# Designing a nanobody against an Asp23/Gls24 family protein

How can one binder satisfy a surface where acidic and basic side chains lie beside small nonpolar ones? Charged groups need partners when they lose their water, while nonpolar groups favor close cover. This largely helical site, on an Asp23/Gls24 family protein from Actinomycetes, makes both demands. Every structure and binding outcome here is computed, not measured.

Target sequence, possibly a single domain: MTTEELAQQVAAAVRAHPAVARLDGGAFGAVATYLPGRRLVGVRIGEGDEPVEVAVVLHADQPIPEVVRALRRDVSRICGGAAVDITVSDLAIPDEA

Starting nanobody: QVQLVESGGGLVQSGDSLRLSCTASGRTSGILSMGWYRQAPGKRRELVADIVLENNIHYADSVKGRFTISRDNTKDTVYLQMNSLKPEDTAVYYCNAHVLGSLGDYWGKGTQVTVSS

Computed backbone of the complex, before any changes:
């Protein structure tokens, strides 16, 4: 499995969590994977001992520590037990309902 | 709620093969991974093999080359083909499922595998 394919699987799993509003590139846009002709925002697969990095915007009405723990478990499982850094870069306001 | 039911365990001789199966039922649409753990008396439960998403397969070093995990077309049933069994493989084998976004896994009741010399 290529790094690009792995990053796409991570992104799909993270996006599927109901508490996740969207993926985000982090403070400097640094959390991304480069694909042919485009950039996959919000996931970076580390090299060697580096952790997998994920950056997300979460819905504000969620139990954030529990959501982060669940996301970390999901991503680590996908990546064969790799260390995972989750960044919550923003919260989406739920008053649109 | 996911329920896991294992079958296929038993008593065999060293060098024999067994095939375990595990069927998931209930709310299976969110299953991220299914696999097998085992626990021998006095030891901690250890991963044997799992399938994550479509094709991401992991094996414990101690079983690599001897055991093969697979699943059926519905993805609700996983199999563990155990070849060249050794007495050290004696354990209760548990089916495990990880559901996307959950804080804990689902476990079957376990099936005993006993390998005599």
């Amino acid at each position: 499995m290529t790094t690009e394919e792995l990053a796409q699987q991570v992104a799909a799993a993270v996006r599927a969590h109901p508490a996740v509003a969207r993926l985000d590139g982090g403070a400097f846009g640094a959390v991304a994977t480069y694909l042919p002709g485009r950039r996959l925002v919000g996931v970076r697969i580390g090299e060697g001992d580096e952790p997998v990095e994920v950056a997300v915007v979460l819905h504000a009405d969620q139990p954030i520590p529990e959501v982060v723990r669940a996301l970390r478990r999901d991503v680590s499982r996908i990546c064969g037990g790799a260390a995972v850094d989750i960044t919550v870069s923003d919260l989406a306001i739920p008053d649109e309902a | 709620q996911v329920q896991l039911v294992e079958s296929g365990g038993g008593l065999v001789q060293s060098g024999d093969s067994l095939r375990l199966s595990c069927t998931a039922s209930g709310r299976t649409s969110g299953i991220l991974s299914m696999g097998w753990y085992r626990q021998a008396p006095g030891k901690r439960r250890e991963l044997v093999a799992d399938i994550v998403l479509e094709n991401n397969i992991h094996y414990a070093d101690s079983v690599k080359g001897r055991f093969t995990i697979s699943r059926d077309n519905t993805k609700d049933t996983v199999y563990l083909q155990m070849n060249s069994l050794k007495p050290e493989d004696t354990a209760v084998y548990y089916c495990n499922a990880h559901v996307l976004g959950s804080l804990g896994d689902y476990w079957g009741k376990g099936t005993q595998v006993t390998v005599s010399s």

Numbering runs sequentially along each chain, not by an antibody scheme. Each mutant is made from the baseline, the best nanobody so far, and compared with it.

## 1. L53V

Q: L53 in CDR2 rests against the target's Q9 and I78. What does L53V do?

A: Predicted affinity falls, so leucine stays. The mutant has no reliable pose, but the shorter valine may fail to reach across both residues.

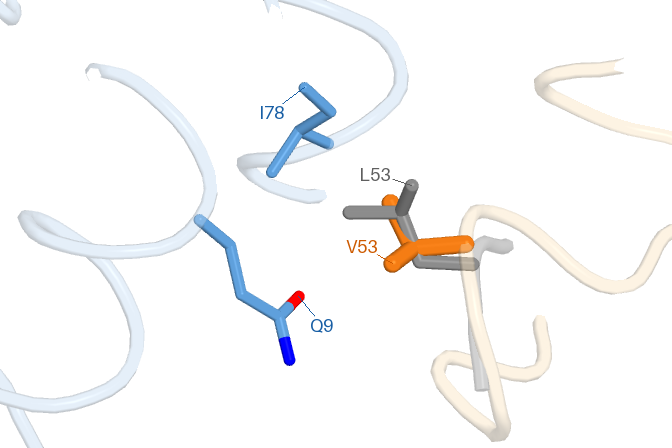
L53V beside target Q9 and I78, with the old side chain gray, the new one orange and target residues blue. Here and below, any dashes link polar atoms that lie close in one sampled model; only those that persist from model to model count as bonds in the text.

## 2. S33R/L103R

Q: S33 in CDR1 hydrogen-bonds to target R77, and L103 in CDR3 lies against target E66 and A70. How does S33R/L103R fare?

A: It scores below the baseline and is dropped. Its placement is uncertain. Added positive charge near the target's arginines may be unfavorable, though neither edit can be singled out.

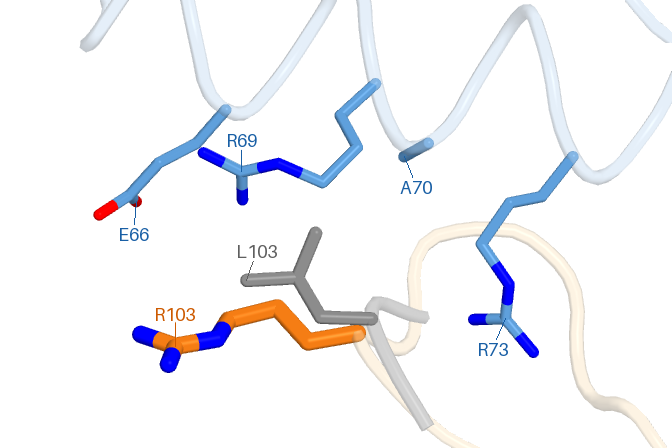
L103R near target E66, R69, A70 and R73, with the mutant overlaid on the baseline pose.

## 3. N55D/S102G

Q: N55 in CDR2 grazes target M1 and Q9, while the backbone of S102 in CDR3 hydrogen-bonds to target R73. What follows from N55D/S102G?

A: Predicted affinity increases, and this becomes the baseline. D55 has no lasting contact, G102 keeps the backbone bond, and binder N56 gains a hydrogen bond to target Q9. The loops may settle more comfortably, but the credit cannot be divided between the edits.

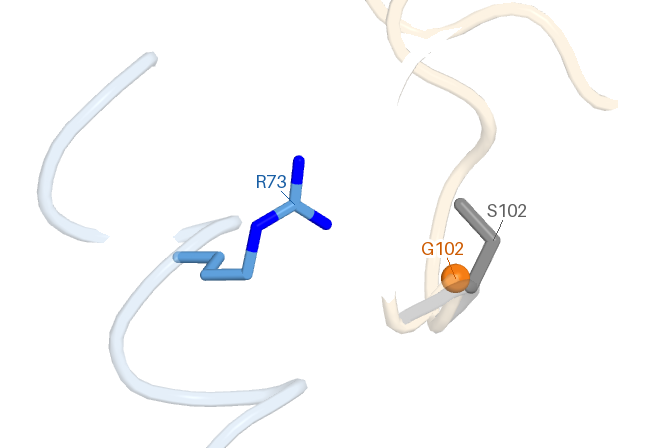
S102G beside target R73.

## 4. G104R

Q: G104 in CDR3 only brushes target R73. What happens with G104R?

A: The modelled interaction gets stronger, and R104 is carried forward. It too merely brushes R73, so the contacts do not explain the gain.

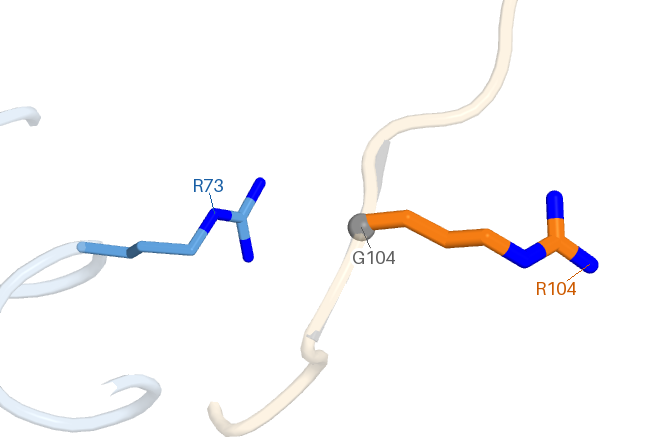
G104R near target R73.

## 5. G102A

Q: The binder's G102 hydrogen-bonds to target R73 through its backbone. Does the methyl group added by G102A matter?

A: Predicted affinity falls sharply, so glycine stays. The backbone bond survives, but binder N56 loses its bond to target Q9. A small change in CDR3 shape may shift the whole binder, although this does not explain why the earlier, larger serine was workable.

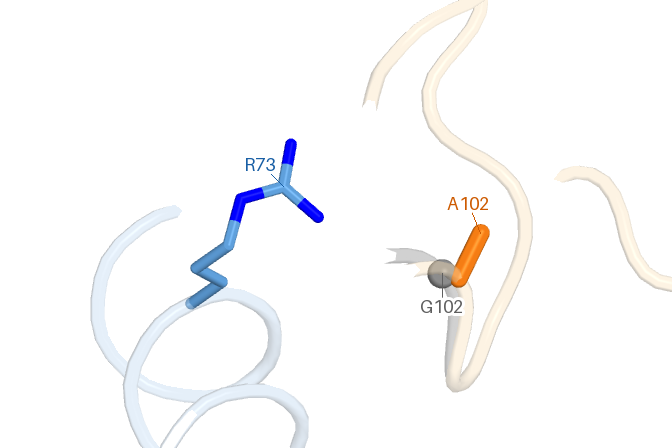
G102A beside target R73.

## 6. N56F

Q: N56 in CDR2 touches target M1 and hydrogen-bonds to target Q9 and the I78 backbone. How does N56F compare?

A: It is far inferior by the score and is discarded. F56 lies against M1 and Q9, but its ring cannot make either hydrogen bond. Nonpolar contact appears to be a poor substitute for the amide.

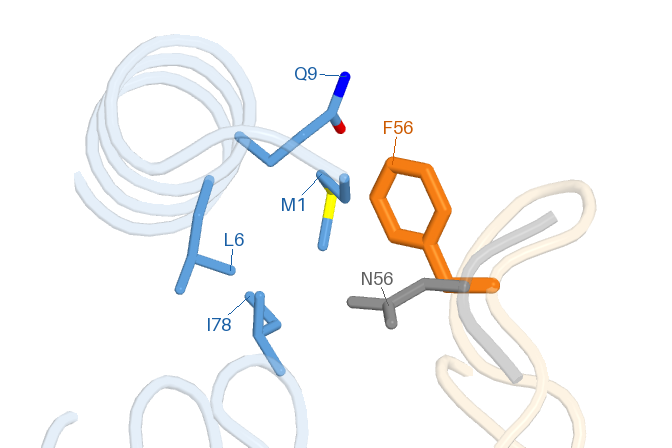
N56F among target M1, L6, Q9 and I78.

## 7. L32W

Q: L32 in CDR1 nestles against target D74, R77 and I78. What is the effect of L32W?

A: The modelled interaction gets much weaker, and leucine is retained. No dependable pose emerges. Tryptophan is probably too bulky for this central position.

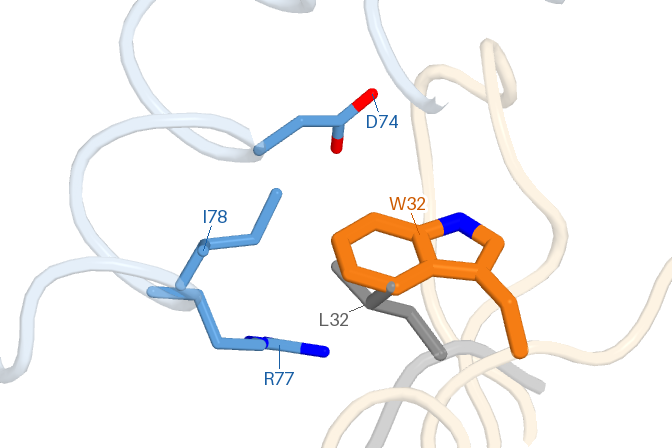
L32W beside target D74, R77 and I78.

## 8. L100D

Q: L100 in CDR3 covers target A13 and D74. Where does L100D leave the design?

A: It scores far below the baseline and is set aside. The pose is unresolved, but aspartate would remove nonpolar cover from A13 and bring a like charge close to D74.

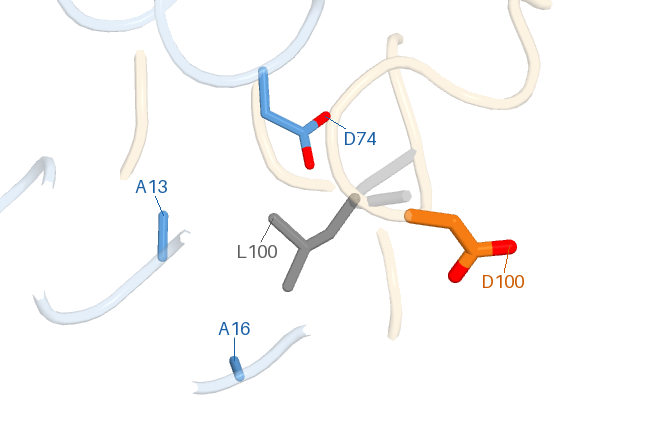
L100D near target A13, A16 and D74, with the mutant overlaid on the baseline pose.

## 9. H58K/L103V

Q: H58 in CDR2 contacts target G80, and binder L103 now lies along target E66, R69 and A70. What comes of H58K/L103V?

A: Predicted affinity decreases greatly, so neither edit is kept. The model cannot place this mutant with confidence. Losing the histidine ring, shortening the leucine, or both could loosen the edges of the interface.

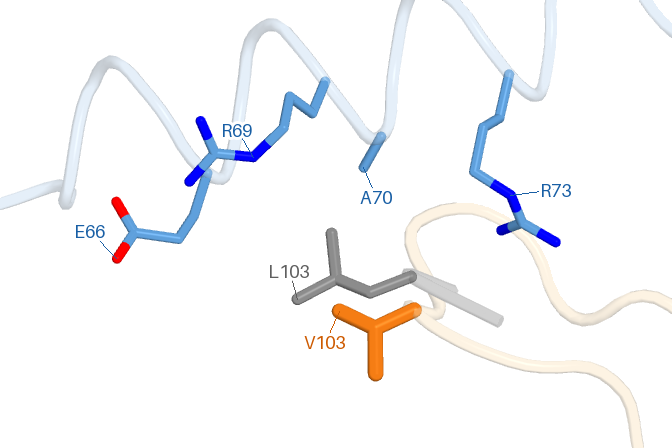
L103V near target E66, R69, A70 and R73.

## 10. H98I

Q: H98 in CDR3 sits against target R73 and R77 and hydrogen-bonds to target D74. What does H98I change?

A: Predicted affinity falls steeply, and histidine remains. There is no trustworthy pose. Isoleucine cannot bond to D74, and its branched hydrocarbon probably suits these charged neighbors less than a flat, polar ring.

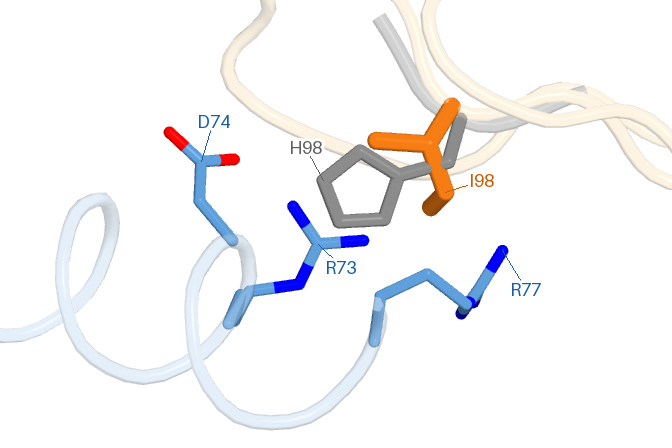
H98I near target R73, D74 and R77, with the mutant overlaid on the baseline pose.

## 11. L53Y

Q: Binder L53 still contacts target Q9 and I78. How does L53Y perform?

A: Predicted affinity rises, and Y53 joins the baseline. Tyrosine touches the same two residues, while binder H58 gains a hydrogen bond to the target's G80 backbone. The larger ring may fill this space better and help seat CDR2, consistent with the result for the smaller valine.

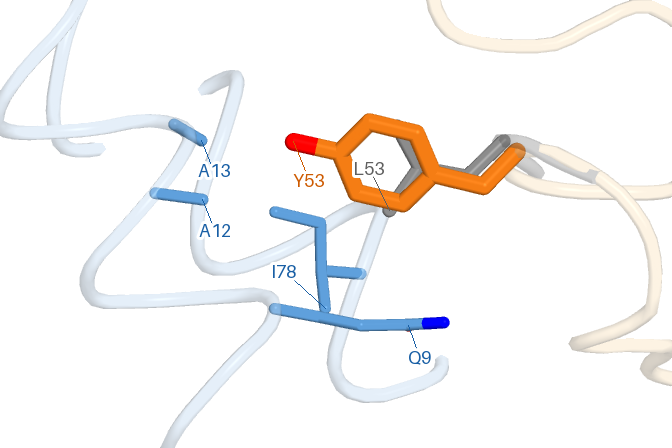
L53Y among target Q9, A12, A13 and I78.

## 12. N96K

Q: N96, at the base of CDR3, hydrogen-bonds to target R77 in the baseline. What is the result of N96K?

A: The mutant is far inferior by the score, so asparagine stays. Its binding geometry is uncertain. Lysine cannot accept a hydrogen bond from R77 and would be expected to repel it.

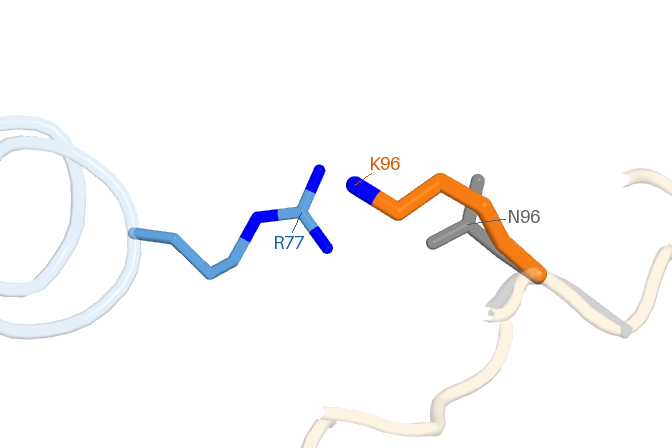
N96K near target R77, with the mutant overlaid on the baseline pose.

## 13. Y53G/L103P

Q: Binder Y53 leans on target Q9 and I78, and binder L103 on target E66, R69 and A70. What about Y53G/L103P?

A: The modelled interaction gets weaker, and the baseline stands. G53 only skims Q9, and P103 only skims target R73. Both positions give up their packing, so either could account for the decline.

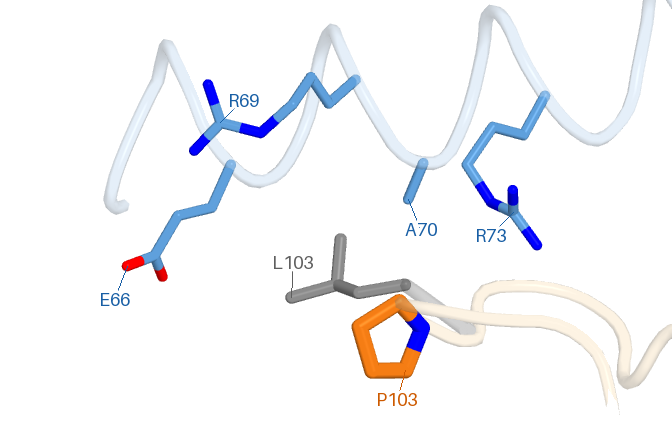
L103P near target E66, R69, A70 and R73.

## 14. L100K/L103F

Q: In CDR3, L100 meets target A13 and D74, while L103 meets target E66, R69 and A70. How does L100K/L103F turn out?

A: Predicted affinity decreases sharply, and both leucines stay. No convincing pose is found. Lysine could in principle pair with D74, but it may cover A13 poorly, or phenylalanine may crowd the helix. The two effects cannot be separated.

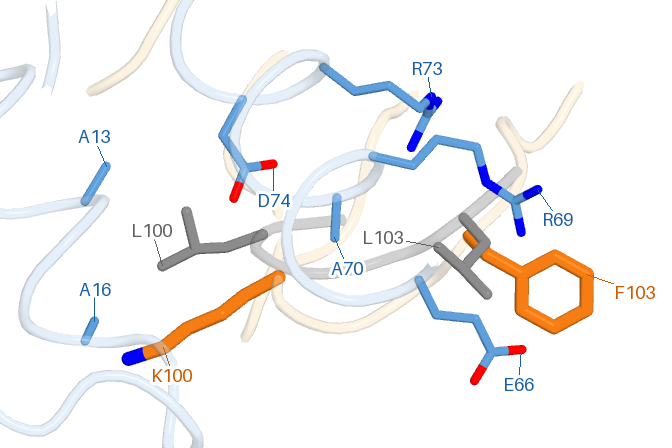
L100K/L103F near target A13, A16, E66, R69, A70, R73 and D74, with the mutant overlaid on the baseline pose.

## 15. V52L

Q: V52 in CDR2 fits against target R77 and I78. What does the extra carbon of V52L bring?

A: The mutant scores below the baseline, so valine is kept. L52 touches both residues, but binder Y53 loses contact with I78. The longer side chain may displace its neighbor.

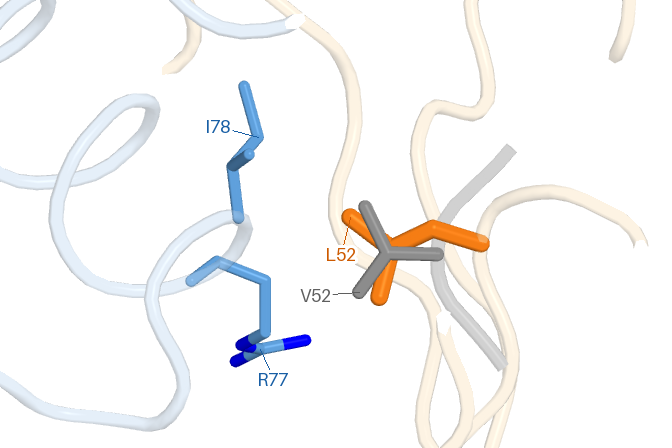
V52L beside target R77 and I78.

## 16. D50W/L100S

Q: D50 in CDR2 makes glancing contact with target R77, and binder L100 rests on target A13 and D74. What does D50W/L100S do?

A: The modelled interaction gets far weaker, and the pair is rejected. The nanobody adopts a different pose, with W50 against target Q62 and P63 and S100 hydrogen-bonded to the target's S89 backbone. Added bulk at 50, lost nonpolar cover at 100, or both may disfavor the original fit.

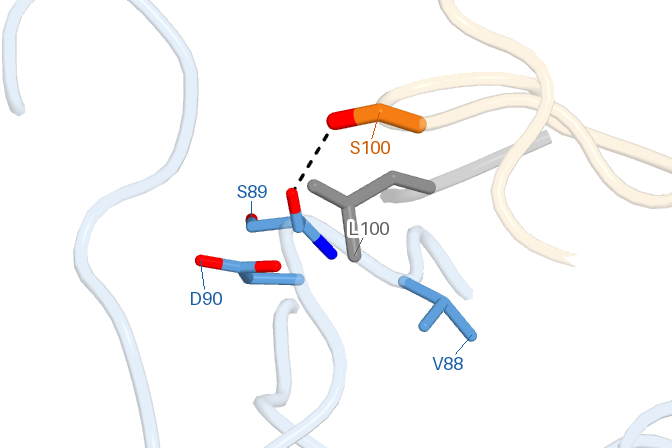
L100S near target V88, S89 and D90, with the baseline binder overlaid on the mutant's pose.

## What this target wants

The best design carries L53Y/N55D/S102G/G104R. It scores far above the starting nanobody, and its interface is predicted with confidence.

Final sequence: QVQLVESGGGLVQSGDSLRLSCTASGRTSGILSMGWYRQAPGKRRELVADIVYEDNIHYADSVKGRFTISRDNTKDTVYLQMNSLKPEDTAVYYCNAHVLGGLRDYWGKGTQVTVSS

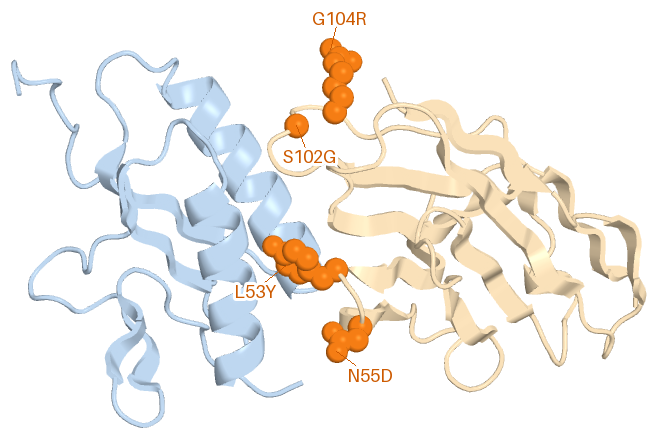
The final complex, with the target pale blue, the binder pale orange and side chains that differ from the start as orange spheres.

The predictions favor polar partners for the target's R73, D74 and R77. Binder D105 forms salt bridges with both arginines, S33 and N96 hydrogen-bond to R77, and H98 hydrogen-bonds to D74. The backbones of binder G101 and G102 engage D74 and R73, respectively, and glycine is preferred over alanine at 102.

Around target I78, the models favor carefully sized side chains on the binder: leucine at 32, valine at 52 and the larger tyrosine at 53. Binder N56 and H58 add hydrogen bonds to the target backbone, with N56 also reaching Q9. In CDR3, L100 covers target A13 and L103 lies over target A70, although L103 is only ever changed alongside another edit. Binder R104 helps in the prediction without an evident contact to explain it.

The predictions argue against extra bulk at binder positions 32 and 52, a shorter side chain at 53, nonpolar replacements at 56 and 98, positive charge at 96 and negative charge at 100.